# Mutations in a minibinder against a Rhizobium response regulator

The target was a response regulator receiver domain-containing protein from Rhizobium.

Target sequence: MSEVAKLDGKKILIVEDEFFLAVDTAQSLEDAGAHVLGPCGNKDEALRILAEHSPSAALLDINLGDGSDFTVAEALAVRGIPFVFMTGYDLELIPPQFAGVARLQKPMRLRQIVDALETII

Starting minibinder: MFDYFPETPEERARFRAAREAMLEALDRRWRELEERGDDSEEAEREFWREFNEEAKRIFRRYMQ

Structure prediction before any mutation:
């Protein structure tokens, strides 16, 4: 039984503006039995999806577009949806309100993504 | 991009094909960069920017 079977049937929102990474991650999770919402590349798309869907969890890039914007993280927190930050650097500043949120440093392997999501769902 | 991952087998096959086409483009662009011998940070940033734009075009071609 695959490690990712633990995500079977879970809805995972992916918010990532590096297009191939978003597509590749989505495909990997879908091949492993998760159901991906998005993937989407900006906050407006993410917020629209959250208005119509209730993900079990989200993968959220800290640096959407022009720098650190935590609007989507705030929307997830208000809705009680757990999430993991995807980061490009270890030293990215995260507001204290999200200090307890798990972080995955890019590039990520599927096993790392699954482990992080399983822990928070 | 879109609201959720494609659900029909045909759409899923197109999504997979788009991803494979992106991998082919990545490999081609990487080989071209290596042949030029320019390993500067500027060349690498432009490589990823251009690849990202091509990946978007590939996706639209396959998923429209």

All structures and outcomes here were computed, so every change in binding is a prediction rather than a measurement.

## Phe2 to Met, Asp3 to Lys, Arg19 to Phe

The starting design was the first template, the best design so far on which mutations were made. Its Phe2 lay against target Gly38 and Pro39, while Asp3 and Arg19 formed salt bridges with target Arg48 and Asp24, respectively. The variant was predicted to bind far worse and had no reliable pose. Removing both bridges and placing a positive charge near Arg48 probably contributed.

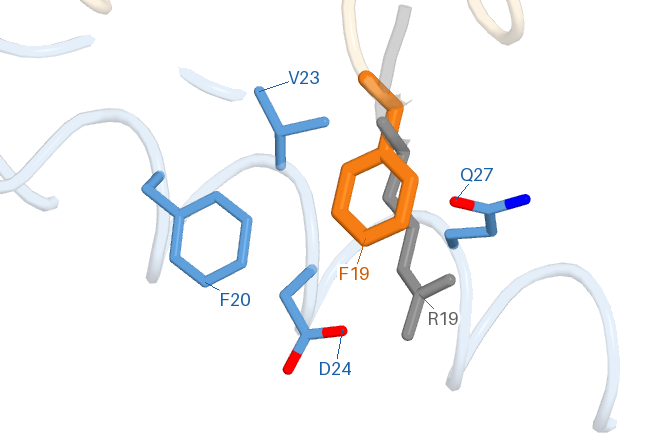
Arg19 to Phe near target Val23, Asp24 and Gln27, with the old side chain gray, the new one orange and target residues blue. These views use one predicted model apiece and draw its polar contacts as dashes; the discussion ignores those that don't recur across predictions.

## Phe5 to Thr, Arg16 to Gln, Phe59 to Tyr

Loop residue Phe5 contacted target Ala26, Gln27, Glu30 and Val36. On the helices, Arg16 paired with target Asp31, and Phe59 covered target Phe19 and Val23. Predicted affinity was much lower, with no dependable placement. The lost ring, lost charge and added hydroxyl were all possible causes.

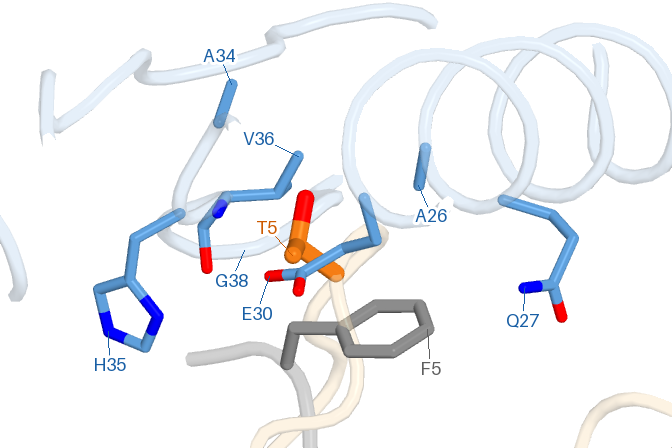
Phe5 to Thr, overlaid on the template pose, near target Ala26, Gln27, Glu30 and Val36.

## Arg12 to Glu, Phe15 to Val

In the first helix, Arg12 grazed target Glu30, and Phe15 rested on target Val23 and Gln27. Predicted binding was essentially unchanged, and the template was kept. Val15 scarcely reached those partners, and Glu12 sat near the like-charged target Asp31. New contacts elsewhere, including a hydrogen bond from binder Glu7 to target His35, may have compensated.

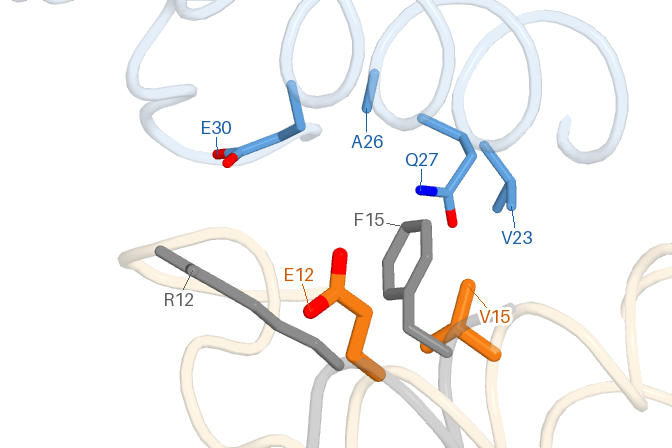
Phe15 to Val and Arg12 to Glu beside target Val23, Gln27 and Glu30.

## Arg12 to Gln, Arg19 to Gln

Arg12 had little contact, whereas Arg19 lay along target Val23 and Gln27 and paired with Asp24. The modelled interface deteriorated sharply, leaving the pose uncertain. Given its fuller contacts, position 19 was the likelier source.

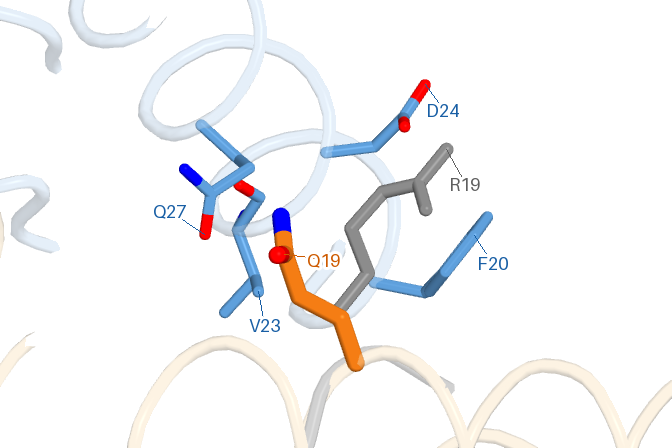
Arg19 to Gln, overlaid on the template pose, near target Val23, Asp24 and Gln27.

## Asp3 to Tyr

Asp3 combined its salt bridge to target Arg48 with a backbone hydrogen bond to target Gly38. This single mutation was expected to hurt, and no convincing pose emerged. Tyrosine can make the same backbone bond, so the missing negative charge or added bulk was probably responsible.

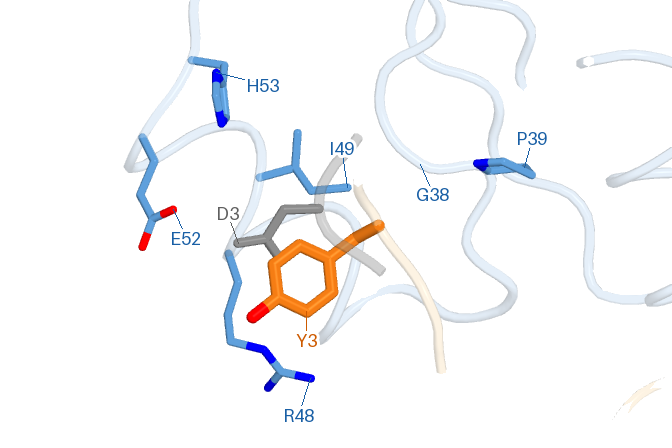
Asp3 to Tyr near target Gly38, Arg48 and His53.

## Asn52 to Val, Ala55 to Trp, Phe59 to Ile

These residues of the second helix converged on target Phe19: Asn52 hydrogen-bonded to its backbone, while Ala55 and Phe59 pressed against it. The variant was predicted to bind far worse and could not be placed reliably. Valine lacks a polar side chain, and tryptophan may have crowded a space suited to alanine.

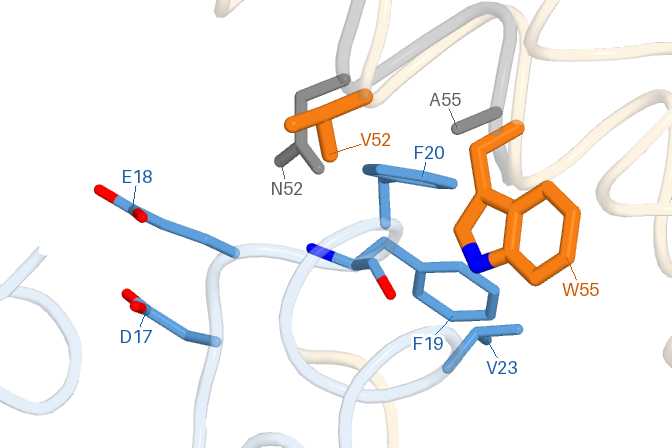
Asn52 to Val and Ala55 to Trp, overlaid on the template pose, around target Phe19 and Phe20.

## Phe59 to Ile

Here only the ring covering target Phe19 and Val23 was replaced. Predicted affinity was again much lower, without a trustworthy pose. This mutation could therefore have accounted for the preceding result by itself. Hydrophobicity seemed insufficient, perhaps because branched isoleucine lacks the reach and flat face of phenylalanine.

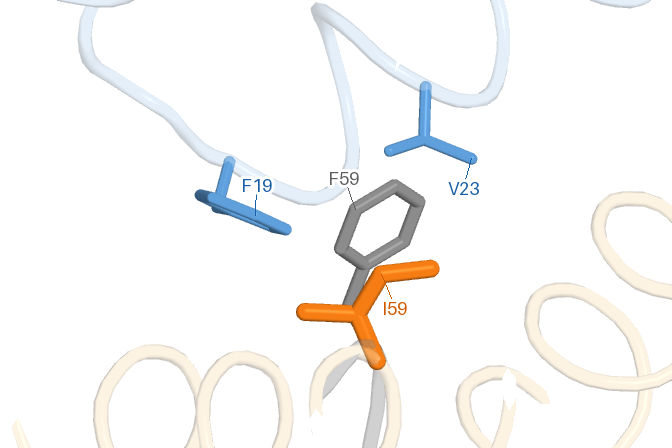
Phe59 to Ile, overlaid on the template pose, beside target Phe19 and Val23.

## Tyr4 to Trp, Phe5 to Tyr, Glu7 to Ala

Tyr4 leaned on target Leu37, Phe5 lay between a target helix and strand, and Glu7 brushed target His35. Together the mutations were expected to hurt, and the pose was unresolved. Both rings stayed aromatic, so their larger size may have mattered, although losing Glu7 could also have contributed.

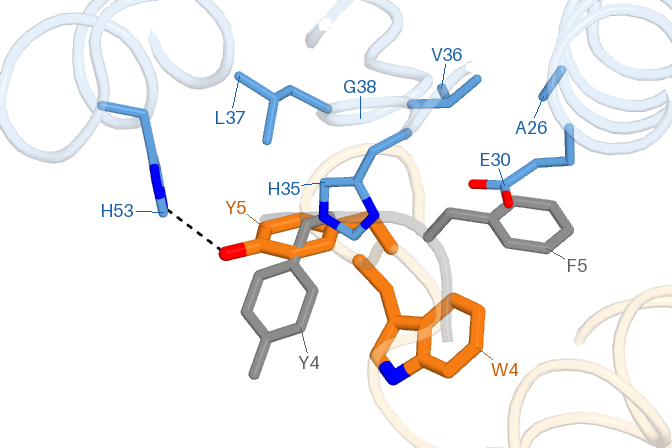
Phe5 to Tyr and Tyr4 to Trp near target Ala26, Glu30, Val36 and Leu37.

## Tyr4 to Ile, Phe5 to Leu, Met22 to Phe

Tyr4 and Phe5 met the target strand at Leu37 and Val36, and helical Met22 touched target Phe19, Phe20 and Val23. The modelled interface deteriorated greatly and lost its defined pose. All the replacements were hydrophobic, which suggested a problem of shape.

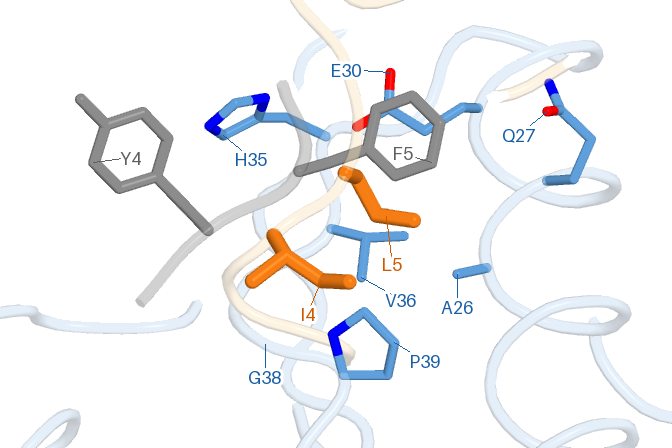
Phe5 to Leu and Tyr4 to Ile, overlaid on the template pose, near target Ala26, Glu30 and Val36.

## Phe2 to Tyr, Asp3 to Ser, Met22 to Tyr

Phe2 and Asp3 held the binder's N-terminal loop near target Gly38, while Met22 sat against target Phe19 and Phe20. Binding was predicted to be far worse, with no credible placement. Serine gave up the salt bridge to target Arg48, and the tyrosines may have brought hydroxyls into nonpolar surroundings.

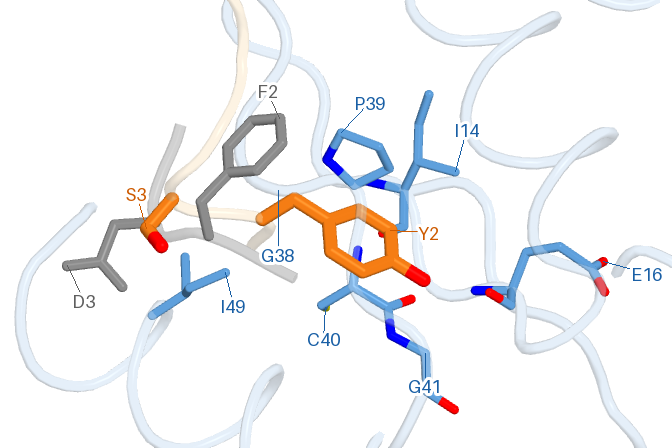
Phe2 to Tyr and Asp3 to Ser, overlaid on the template pose, near target Gly38, Pro39 and Cys40.

## Arg12 to Met, Leu23 to Ala, Ala55 to Tyr

Arg12 only skimmed target Glu30, but Leu23 and Ala55 contacted target Phe20 and Phe19, respectively. Predicted affinity fell steeply, and the pose was indeterminate. Shrinking one side chain and enlarging another may have spoiled the fit around these target rings.

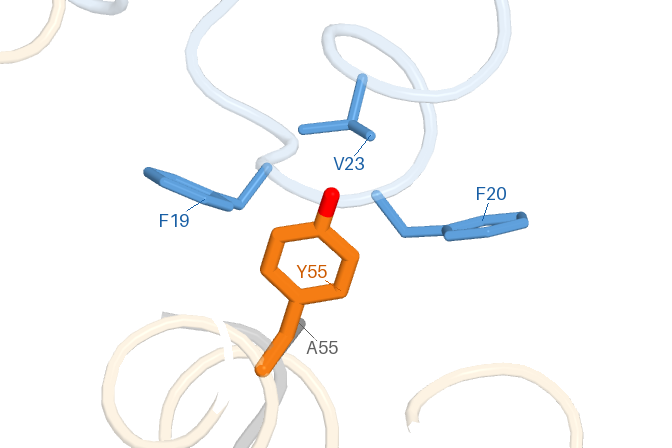
Ala55 to Tyr, overlaid on the template pose, beside target Phe19, Phe20 and Val23.

## Phe5 to Gln

Phe5 nestled against target Ala26, Gln27, Glu30 and Val36, with backbone hydrogen bonds to target Val36 and Gly38. The variant was predicted to bind worse and yielded no reliable pose. A flexible, polar side chain probably filled this site less well than the phenyl ring.

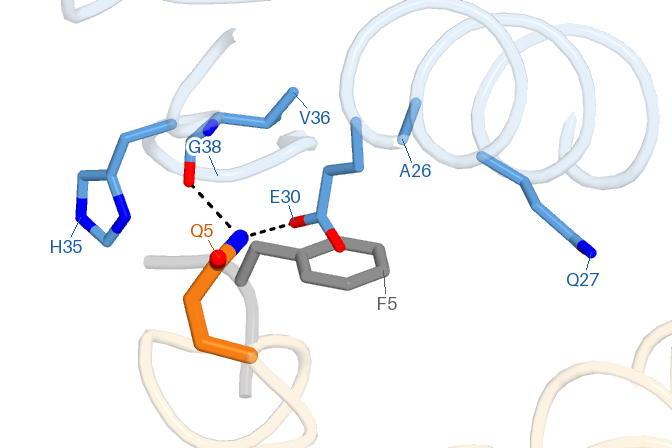
Phe5 to Gln among target Ala26, Gln27, Glu30 and Val36.

## Arg12 to Met

Arg12, with its marginal contact to target Glu30, was now mutated alone. The variant was predicted to bind better and became the template. Met12 settled against target Gln27, and binder Asp3 gained contacts with target Ile49 and His53, although binder Met22 lost some packing. A nonpolar contact may have been worth more than a poorly engaged charge. The result also implicated Leu23 to Ala or Ala55 to Tyr in the earlier loss.

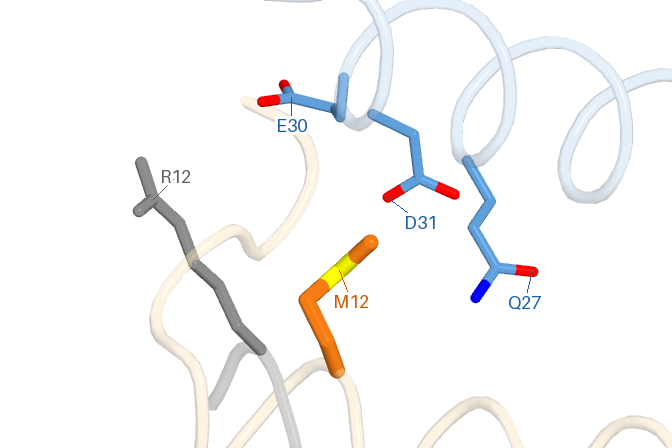
Arg12 to Met near target Gln27, Glu30 and Asp31.

## Asp3 to Ser, Tyr4 to Ile, Phe15 to Met

In this template, Asp3 engaged target Arg48 and His53, Tyr4 touched target Lys11, His35 and Leu37, and Phe15 lay on target Val23 and Gln27. The mutations were expected to hurt severely, and no stable placement was found. Loss of the aspartate was a plausible cause, but both lost rings could have added to it.

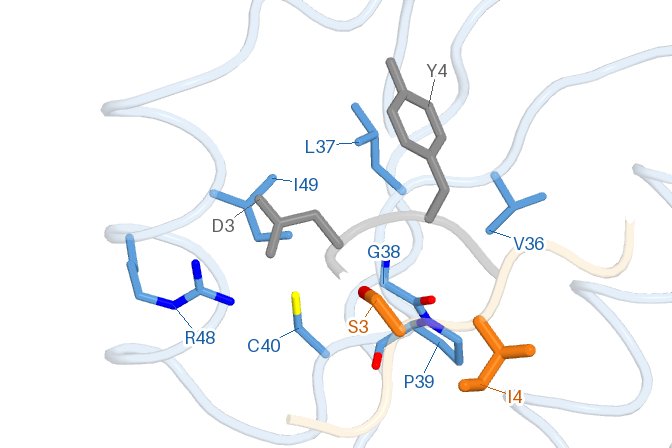
Asp3 to Ser and Tyr4 to Ile, overlaid on the template pose, near target Leu37, Gly38 and Arg48.

## Asp3 to Gly, Asn52 to Ser, Ala55 to Gln

Asp3 paired with target Arg48, Asn52 bonded to the backbone of target Phe19, and Ala55 now just grazed that residue. Predicted affinity was far lower, with the pose in doubt. Glycine removed the salt bridge and may have loosened the loop, while serine may have been too short to replace asparagine.

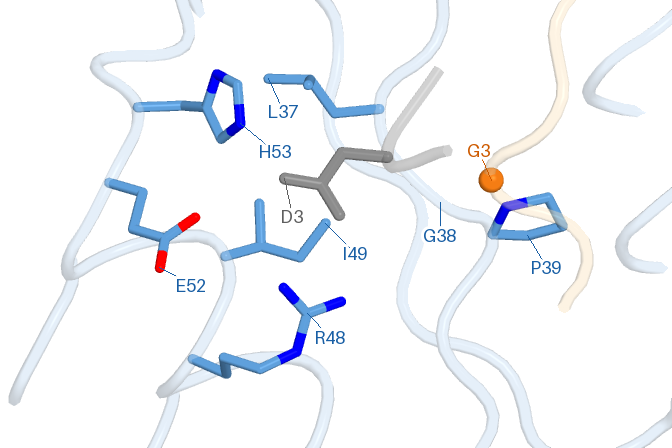
Asp3 to Gly, overlaid on the template pose, near target Gly38, Arg48 and His53.

## Tyr4 to Gln, Leu23 to Phe

Tyr4 spanned target Lys11, His35 and Leu37, and Leu23 abutted target Phe20. The modelled interface deteriorated markedly, and no dependable pose remained. Either lost ring packing at position 4 or crowding at position 23 could have explained this.

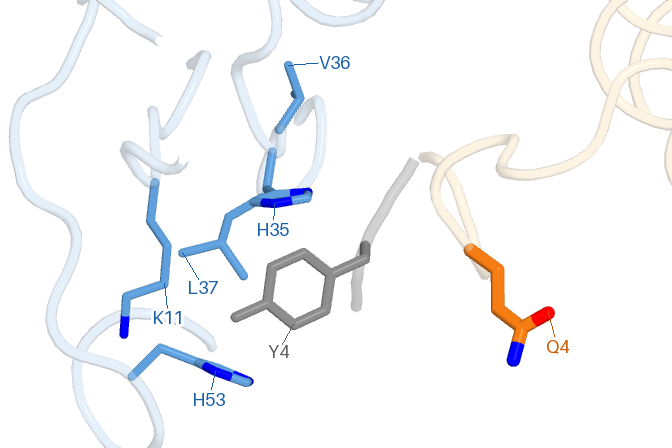
Tyr4 to Gln, overlaid on the template pose, beside target Lys11, His35 and Leu37.

## Pro6 to Ile, Arg19 to His

Pro6 had no persistent target contact, while Arg19 by now touched target Phe20 and still paired with Asp24. Predicted affinity was higher, and both mutations entered the template. The pose shifted: Ile6 made a backbone hydrogen bond to target His35, and binder Asp3 lost its backbone bond to target Gly38. His19 lay against target Val23, Asp24 and Gln27 and hydrogen-bonded to Asp24.

Replacing proline frees a backbone NH and may have let the loop resettle. Histidine offered a ring and a polar group together, unlike the earlier phenylalanine and glutamine. Neither mutation was tested alone, so the credit could not be divided.

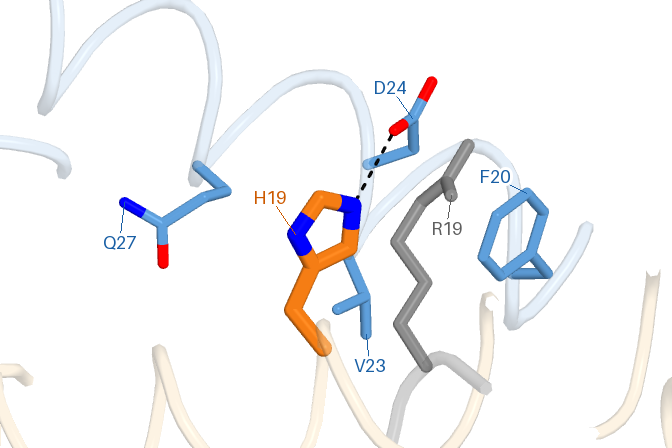
Arg19 to His beside target Val23, Asp24 and Gln27.

## Phe15 to Val, Leu23 to Val

Phe15 now reached target Val23, Ala26, Gln27 and Pro39, and Leu23 remained on target Phe20. The variant was predicted to bind far worse. Val15 barely met target Val23 and Gln27. Binder Val23 still touched target Phe20, but binder Leu26 and Asn52 lost their contacts with it, and new backbone bonds in the loop evidently did not compensate. Since Val15 had been tolerated earlier, either the ring mattered more in the shifted pose or shortening Leu23 was costly.

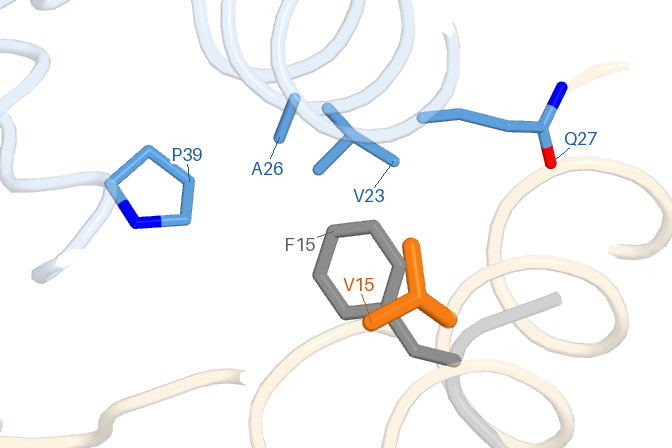
Phe15 to Val near target Val23, Ala26, Gln27 and Pro39.

## Met12 to Arg, Arg16 to Lys, Lys56 to Met

Met12 now made only glancing contact with target Glu30. Arg16 lay on target Gln27 and paired with Asp31, and Lys56 rested on target Phe19. The modelled interface improved, and the variant became the template. The restored Arg12 formed a salt bridge with target Glu30, while Lys16 and Met56 kept their predecessors' contacts. The shifted pose may have brought arginine within reach of Glu30, and methionine may have suited the aromatic Phe19, but neither effect was isolated.

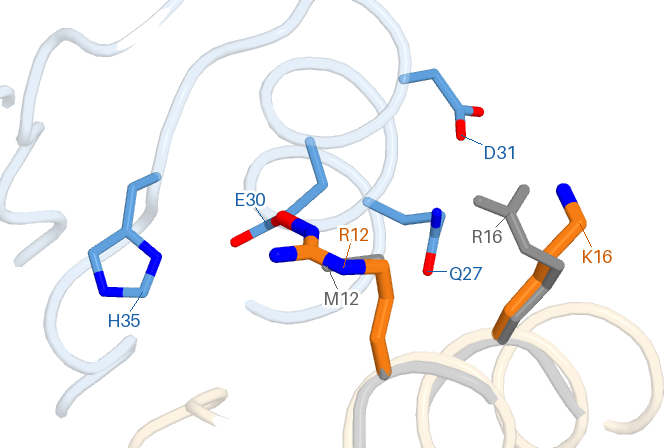
Arg16 to Lys and Met12 to Arg near target Gln27, Glu30 and Asp31.

## The resulting design and the target's preferences

This last variant was the best overall. It had a confidently modelled interface and was predicted to bind far better than the starting design. It carried Pro6 to Ile, Arg16 to Lys, Arg19 to His and Lys56 to Met, with position 12 back at arginine.

Final minibinder: MFDYFIETPEERARFKAAHEAMLEALDRRWRELEERGDDSEEAEREFWREFNEEAMRIFRRYMQ

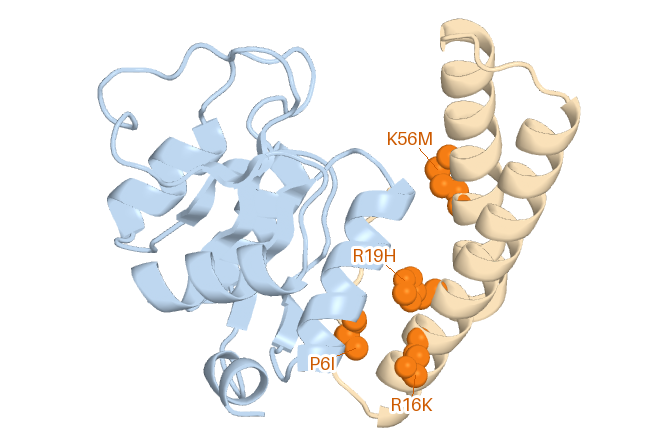
The final complex, with the target pale blue, the binder pale orange and side chains that differ from the start as orange spheres.

The predictions favored close nonpolar packing on target Phe19, Phe20 and Val23. Binder Phe2, Ala55, Met56 and Phe59 surrounded Phe19, while Met22, Leu23, Leu26 and Phe51 covered Phe20, whose backbone bonded to binder Asn52. Binder Phe15 lay across target Val23, Ala26 and Gln27.

Along the acidic face of that target helix, they favored hydrogen-bond donors and positive charges: binder His19 for Asp24, Lys16 for Asp31 and Arg12 for Glu30, although the preference at position 12 appeared to depend on the pose. In the binder's loop, they favored Asp3 opposite target Arg48, Phe5, finally against target Leu37 and His53, and Ile6 against target Glu30.

The clearest changes to avoid were replacements of binder Asp3, Phe5 and Phe59, each of which lowered predicted affinity when mutated alone. Enlarging Ala55, resizing Leu23, replacing Tyr4 and putting a ring at position 22 were also disfavored, though only in combination with other mutations.